The target is a DUF4476 domain-containing protein from Bacteroidota.

Target sequence: MKRLTSLLLLVLIWSACQPEGHPKGWQPLDLLPYGAPLTIMAPPGAEVKQGRMNSNLFKDVIIKGGDDYNVQLFIATALTNDIARLKNEQLSIVKRNRYFRRVVREDAAGFIYQMMIDSLPSYGFRFVKIQGDGEYTFQTGMGNIFTQEEAQLMYEAVK

Starting minibinder: REFRFRIRKIRKGPDYRIYRFEIRDEDSGRSATANAYIEGDDDAPERLIELFRLFVSRFIALVNQ

Computed backbone of the complex, before any changes:
């Protein structure tokens, strides 16, 4: 009796400690061909497109996977190793948007936030990485309205 | 410290606009430009402003390095 109870408890603990998953069929996407030495999770058949800005300060690309996945990546030379500073700079930008409502989740390197456009909620995220001499900022792509669950799945996919 | 900036619409397509961002640090004479693509949406000035703020934030970080 006690040994079976202990085994069930171990199984429950093990299940509770599993990381948050992604939808079945999402697969690794290597971003090295696009200038980022990073791998993210994306839907099968996801496309990497030229981003919304063309600048000598940074490069951006858009990763699209149907209506539920639109991730924007900014690629720049790292100017600091201070991840918390970079995340807080992104948070400041997001908070100055007139539709910003609240932060839903905040971590050391990223966050998820809610916007309210009229009566319609929309969710986005920002996540920052430093790797080598590069600074990489992931965010929800512009032009889509995402639910909290959709934003959360994309956030976990770029971690 | 004094920065000058300019935002211009340089192209109008059927379902998009292209804007040019320009910024200059008057103290150092350093400058930067960017072209920003905005999909056609009459109620999207916040997308333009957000892209501009990202551009400005990056330039300020560079000149303060």
């Amino acid at each position: 009796m006690k040994r079976l109870t202990s085994l069930l408890l171990l199984v429950l603990i093990w299940s509770a400690c599993q990381p948050e998953g992604h939808p079945k069929g999402w697969q690794p996407l290597d971003l090295l061909p696009y200038g980022a030495p990073l791998t993210i999770m994306a839907p099968p058949g996801a496309e990497v497109k030229q981003g919304r800005m063309n600048s000598n300060l940074f490069k951006d690309v858009i990763i699209k996977g149907g209506d539920d996945y639109n991730v924007q990546l900014f690629i720049a030379t790292a100017l600091t190793n201070d991840i918390a500073r970079l995340k807080n700079e992104q948070l400041s930008i997001v908070k100055r948007n007139r539709y910003f409502r609240r932060v839903v989740r905040e971590d050391a390197a990223g966050f998820i936030y809610q916007m309210m456009i009229d009566s319609l909620p929309s969710y986005g995220f920002r996540f920052v990485k430093i790797q080598g001499d590069g600074e990489y900022t992931f965010q929800t792509g512009m032009g889509n309205i995402f639910t909290q669950e959709e934003a959360q799945l994309m956030y976990e996919a770029v971690k | 410290r004094e920065f000058r900036f300019r935002i211009r619409k340089i192209r109008k397509g059927p379902d998009y606009r292209i804007y040019r961002f320009e910024i200059r640090d008057e103290d150092s004479g350093r400058s930067a430009t960017a072209n920003a693509y905005i999909e056609g949406d009459d109620d999207a000035p916040e997308r333009l402003i957000e892209l501009f703020r990202l551009f400005v934030s990056r330039f300020i970080a560079l000149v303060n390095q």

All structures and binding effects here are model predictions, and experiments might show something different.

## Variant 1

What does Gln65Val do at the binder's C-terminus?

Result: Predicted binding is essentially unchanged. Gln65 only grazes the target's Leu79, while valine packs against it, but that extra hydrophobic contact brings no clear benefit. The starting design remains the incumbent, the best design so far.

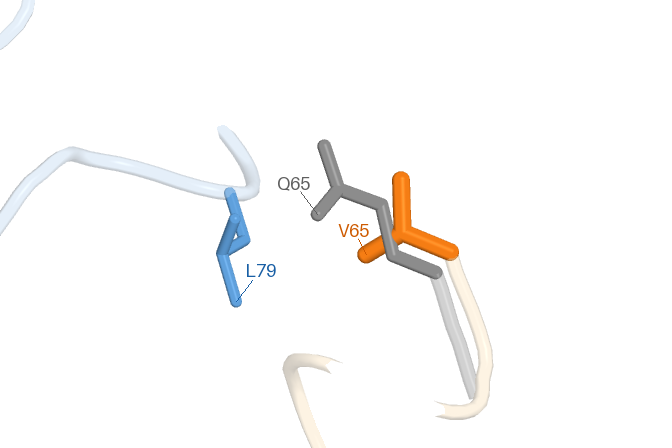
Gln65Val beside the target's Leu79, with the old side chain in gray, the new one in orange and target residues in blue. Only one of the repeated predictions is pictured each time, with dashes for its possible hydrogen bonds; some don't hold up in repeat predictions, and the text doesn't count them.

## Variant 2

How does Phe55Tyr/Gln65Ser, in the binder's helix and tail, compare?

Result: The pair is predicted to diminish binding. Phe55 rests on the target's Leu57, and Gln65 brushes its Leu79. The variant cannot be placed reliably, so its contacts are unknown. A hydroxyl may suit the greasy Leu57 contact poorly, though either mutation could be responsible.

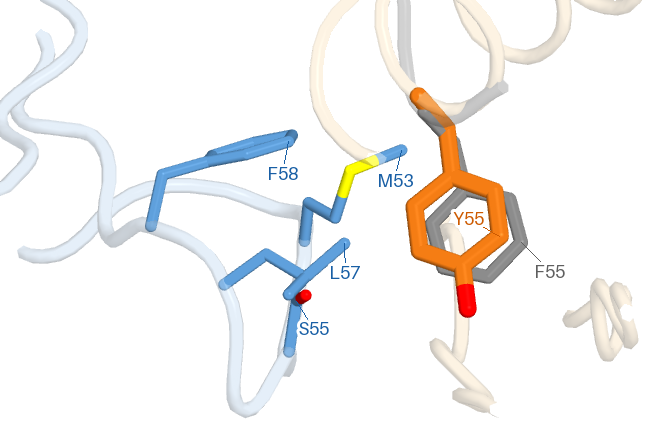
Phe55Tyr with the target's Met53, Ser55, Leu57 and Phe58.

## Variant 3

What happens with Ala61Trp, late in the helix?

Result: Modelled binding is diminished. Ala61 lies just within reach of the target's Leu79, and with tryptophan no dependable binding arrangement emerges. The large indole ring may simply not fit.

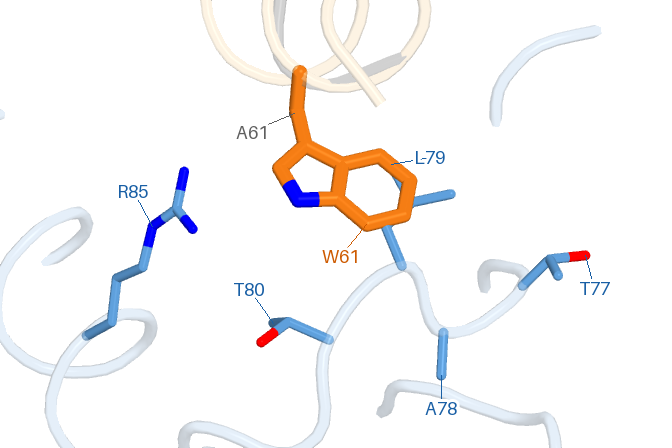
Ala61Trp, overlaid on the earlier design's pose, near the target's Thr77, Leu79 and Arg85.

## Variant 4

Does the helix take to Leu54Lys/Phe59Leu?

Result: Together they are predicted to diminish binding. Leu54 packs against the target's Phe74 and Ile93, while Phe59 skims its Leu57. Lysine might replace leucine's packing poorly, but the variant's position is uncertain and the two effects cannot be separated.

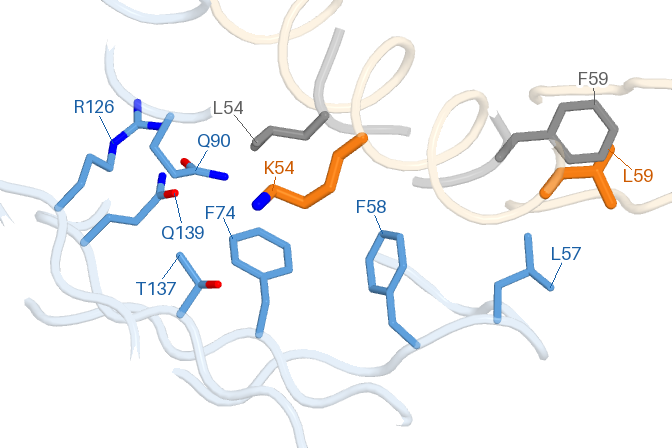
Leu54Lys/Phe59Leu with the target's Leu57, Phe58, Phe74 and Gln90.

## Variant 5

What about Glu50Gln, also in the helix?

Result: The prediction is for diminished binding. Glu50 forms a salt bridge with the target's Arg126 and leans on its Met142. Glutamine has nearly the same shape but no charge, so although the variant has no trustworthy pose, the ion pair is the likely loss.

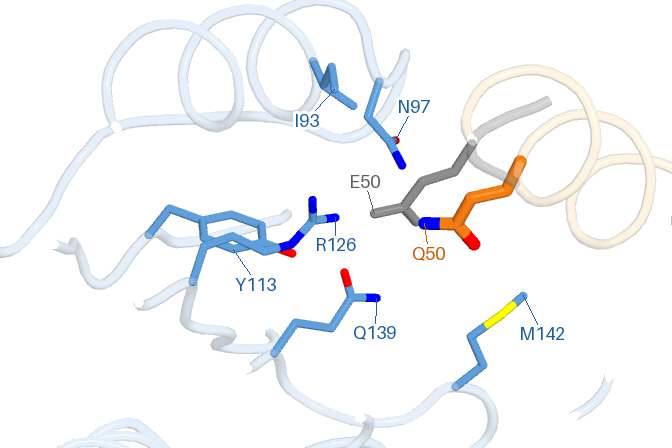
Glu50Gln with the target's Ile93, Arg126 and Met142.

## Variant 6

How does the helix mutation Phe59Tyr fare?

Result: It is predicted to diminish binding. Phe59 makes only glancing contact with the target's Leu57, and the tyrosine version finds no convincing placement. So light a contact does not explain the outcome.

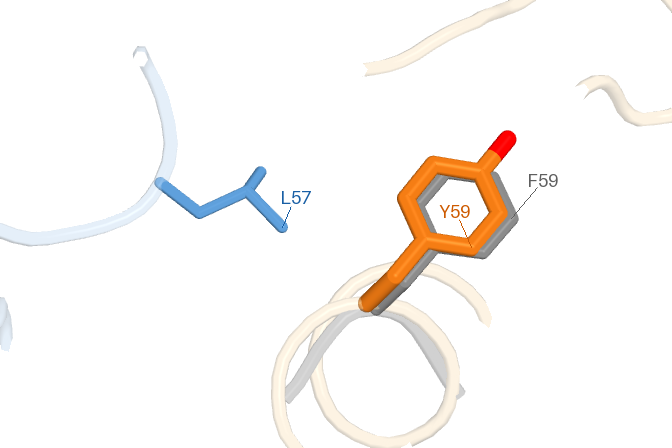
Phe59Tyr beside the target's Leu57.

## Variant 7

What does a hydrophobic side chain do in Glu50Ile?

Result: Computed binding is diminished, and the pose is unreliable. Isoleucine could in principle pack on the target's Met142, but it cannot pair with Arg126 there. Both replacements of the binder's Glu50 remove its negative charge, suggesting that the charge matters.

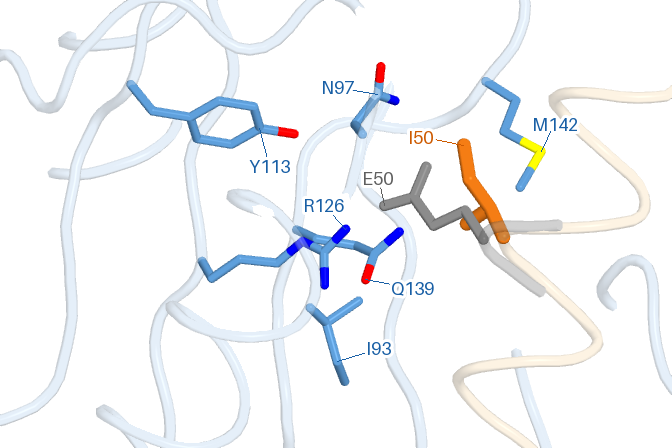
Glu50Ile with the target's Ile93, Arg126 and Met142.

## Variant 8

What follows from Asn35Asp, in the binder's third strand?

Result: Predicted binding holds steady. Both residues make the same backbone-to-backbone hydrogen bond with the target's Asn54. That bond does not use the side chain, which probably explains the tolerance. The incumbent stays.

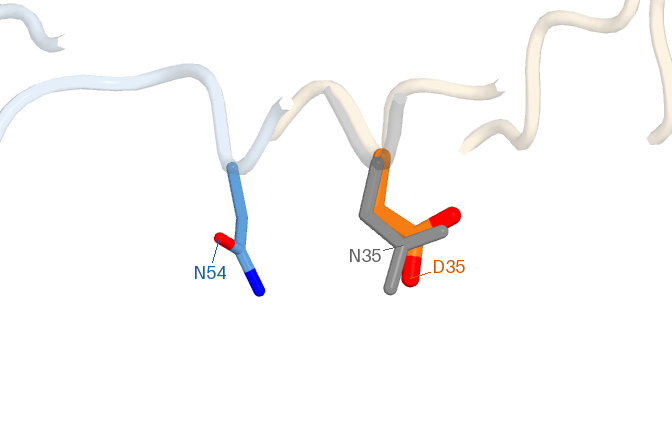
Asn35Asp beside the target's Asn54.

## Variant 9

How does Glu46Met play out near the start of the helix?

Result: This mutation is predicted to diminish binding. Glu46 lies against the target's Arg98 and Tyr99, forming a salt bridge with the arginine. Methionine offers length without charge and yields no well-defined complex, so this target loop appears to prefer an acidic partner.

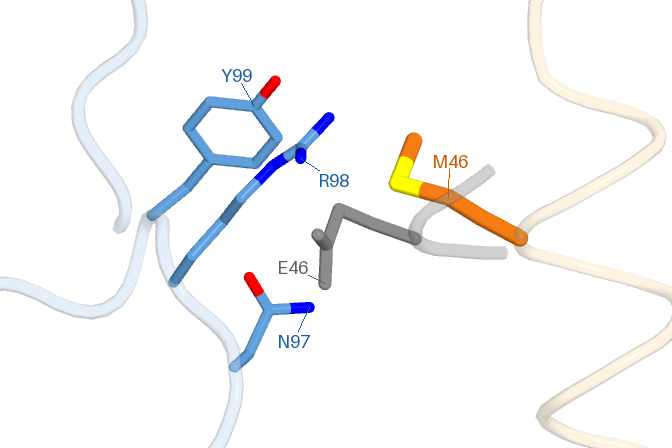
Glu46Met with the target's Asn97, Arg98 and Tyr99.

## Variant 10

What if strand and helix both change, in Ala34Asn/Arg58Trp?

Result: Binding is expected to diminish, and the variant's placement is uncertain. Ala34 sits against the target's Ser55. Arg58 packs on the target's Leu57, Phe58 and Leu79, hydrogen bonds to its Thr77 backbone and pairs with its Glu135. Tryptophan cannot reproduce that mix, though asparagine might also crowd the strand.

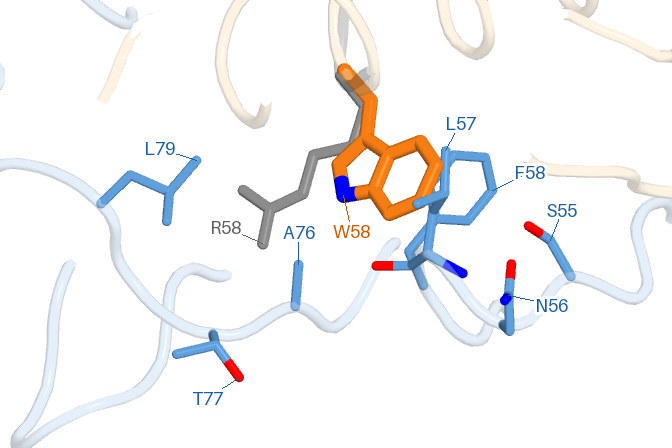
Arg58Trp, overlaid on the earlier design's pose, with the target's Leu57, Phe58, Thr77 and Leu79.

## Variant 11

And Asn35Thr/Arg58Leu?

Result: This combination is predicted to diminish binding, leaving no credible pose. Threonine could still offer its backbone to the target's Asn54, but leucine lacks arginine's means of bonding to the target's Thr77 and Glu135. That makes losing Arg58 the likelier cause, although it is never mutated alone.

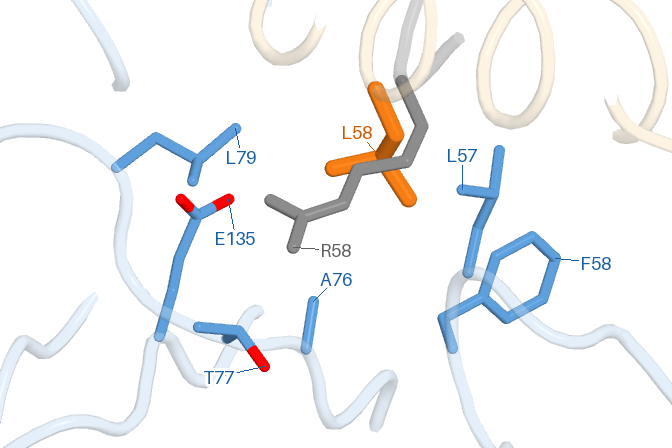
Arg58Leu with the target's Leu57, Thr77, Leu79 and Glu135.

## Variant 12

What does Ala36Val do in the third strand?

Result: It leaves predicted binding about level. Ala36 only brushes the target's Arg52 and Met53, whereas valine packs on Met53, as the binder's Ala34 now does too. Meanwhile, the binder's Tyr37 and Glu50 stop packing on the target's Arg52 and Met142, respectively. Gains and losses seem to cancel, and the starting design is still the incumbent.

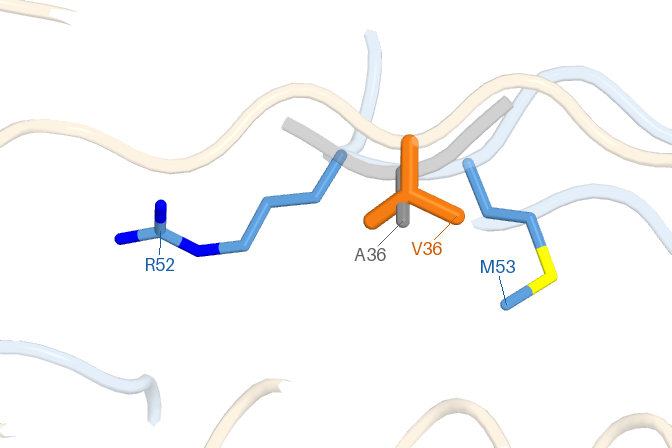
Ala36Val with the target's Arg52 and Met53.

## Variant 13

How does Asp42Pro/Leu54Arg, in a loop and the helix, turn out?

Result: The pair is predicted to boost binding greatly. Leu54 packs on the target's Phe74 and Ile93; arginine keeps Phe74, adds Phe58 and hydrogen bonds to Gln90 and Gln139, despite the target's like-charged Arg126 nearby. The binder's Glu50 picks up the Ile93 contact, and its Leu51 reaches the target's Phe74.

Arginine's flat guanidinium group can lie against aromatic rings while donating hydrogen bonds in several directions, which may distinguish it from the earlier lysine. Neither residue at binder position 42 steadily touches the target, but proline could help by stiffening the loop, so the credit cannot be divided. This variant becomes the incumbent.

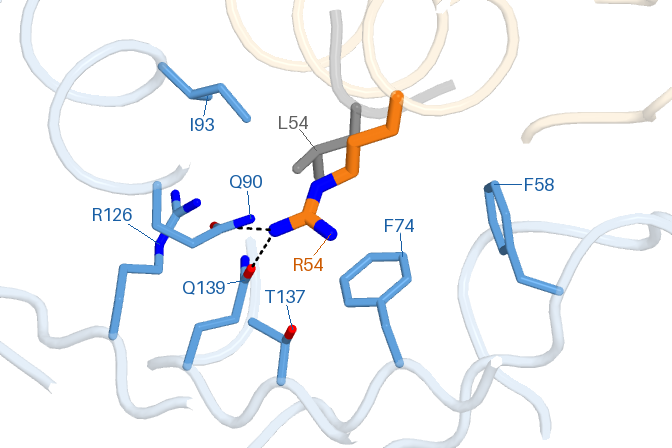
Leu54Arg with the target's Phe58, Phe74, Gln90, Arg126 and Gln139.

## Variant 14

What comes of Arg47Asn, early in the helix?

Result: Predicted binding gets a boost. Arg47 packs on the target's Met142 and Gly143, while asparagine keeps only Met142, and the binder's Glu39 gains packing against the target's Arg52. These shifts explain little, though shedding a positive charge may help on an arginine-rich surface. Asn47 joins Pro42 and Arg54 in the new incumbent.

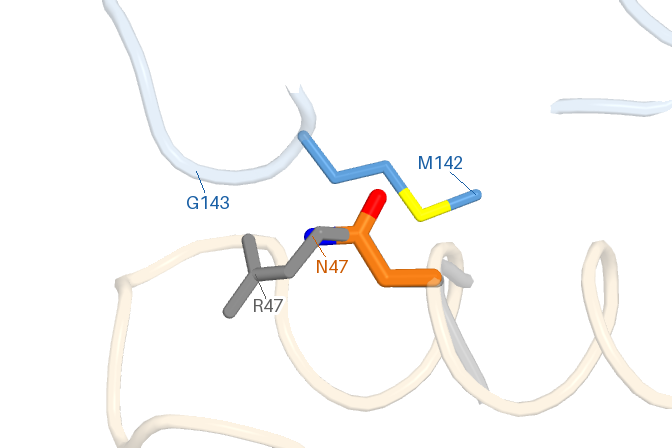
Arg47Asn with the target's Met142 and Gly143.

## Variant 15

Does Tyr16Glu, in the second strand, matter?

Result: Modelled binding hardly moves. Neither side chain has a lasting target contact. Elsewhere, the target's Arg52 trades the binder's Glu39 for Asp41 as its salt-bridge partner and gains a hydrogen bond involving Tyr37, while the binder's Pro42 meets the target's Gly143. It looks like an even exchange, and the mutation is not kept.

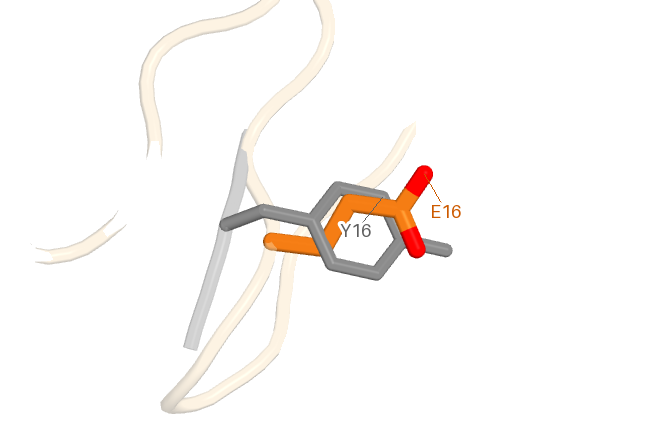
Tyr16Glu, with no target residue close enough to draw.

## Variant 16

What is the effect of Leu51Glu in the helix?

Result: It is predicted to diminish binding sharply. Leu51 nestles among the target's Met53, Phe74 and Met142. Glutamate loses Phe74 and brings its charge near the target's Asp60, a poor match for this oily patch. The binder's Asp43, Glu50 and Arg54 also lose their respective contacts with the target's Tyr99, Met142 and Gln90.

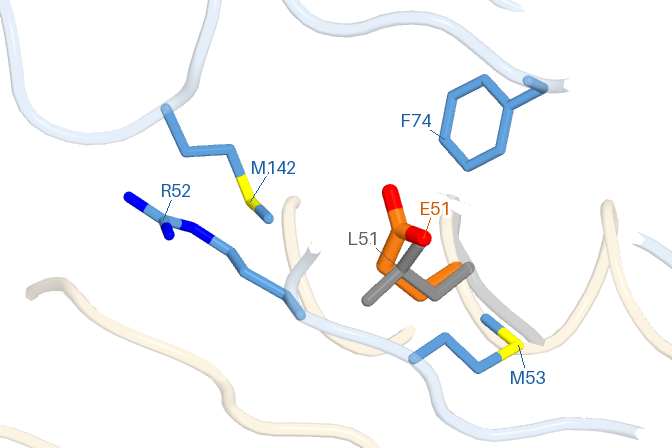
Leu51Glu with the target's Met53, Phe74 and Met142.

## Variant 17

What about an aromatic ring there, with Leu51Phe?

Result: Computed binding is again greatly diminished. Phenylalanine keeps the target's Met53 and Met142 but touches Arg52 instead of Phe74, and the binder's Glu39, Asp43 and Glu50 all lose packing. Both substitutions give up the target's Phe74, suggesting that this site needs leucine's shape as well as its hydrophobicity.

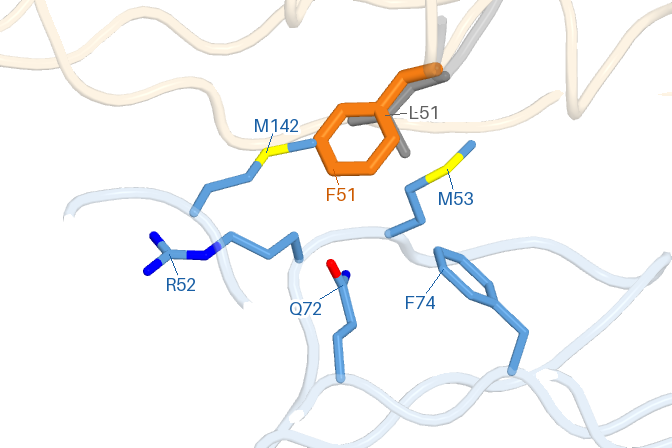
Leu51Phe with the target's Arg52, Met53, Phe74 and Met142.

## Variant 18

How do the strand mutations Tyr16Glu/Ala34Gly behave together?

Result: No appreciable change in binding is predicted. Position 16 stays clear of the target, and glycine swaps alanine's packing on the target's Ser55 for faint contact with Met53, Asn54 and Ser55. The binder's Glu39 lets go of the target's Arg52, and its Leu51 leaves Met53. Since Tyr16Glu alone is neutral, Ala34's methyl group seems dispensable. Neither mutation is kept.

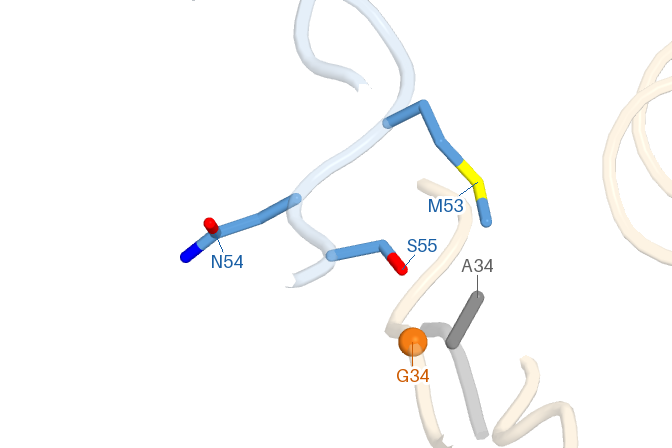
Ala34Gly with the target's Met53, Asn54 and Ser55.

## What this target wants

The best design is Asp42Pro/Arg47Asn/Leu54Arg, with a confidently modelled interface and far stronger predicted binding than the start.

Final sequence: REFRFRIRKIRKGPDYRIYRFEIRDEDSGRSATANAYIEGDPDAPENLIELFRRFVSRFIALVNQ

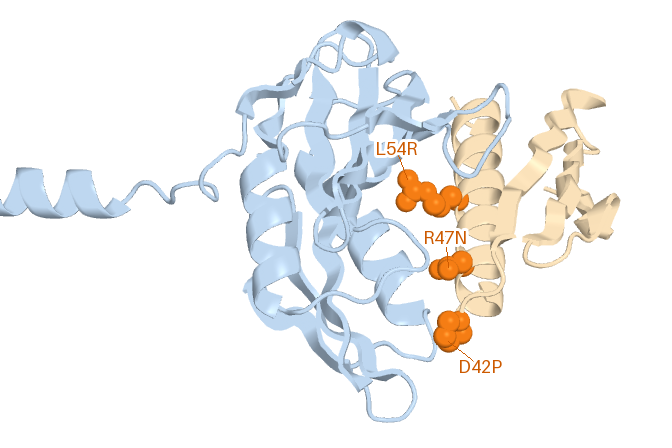
The whole final complex, with the target in pale blue, the binder in pale orange and the side chains that differ from the start as orange spheres.

The predictions favor a binder strand, around positions 33 to 37, that hydrogen bonds along the target's Arg52 to Ser55, beside a helix combining close packing with polar contacts. On that helix, they favor leucine at 51 for the target's Met53, Phe74 and Met142, and glutamates at 46 and 50 facing its Arg98 and Arg126. Asparagine is preferred to arginine at 47.

Arginine at binder position 54, tested only alongside Pro42, and at 58 suits sites where hydrophobic target residues adjoin hydrogen-bond acceptors. The binder's Phe55, Phe59 and Leu62 cover the target's Leu57 and Leu79.

The modelled outcomes argue against removing the charge at binder positions 46 or 50, an acid or aromatic ring at 51, tyrosine at 59 and tryptophan at 61. Replacing Phe55 or Arg58 also looks risky, though that evidence comes only from paired mutations.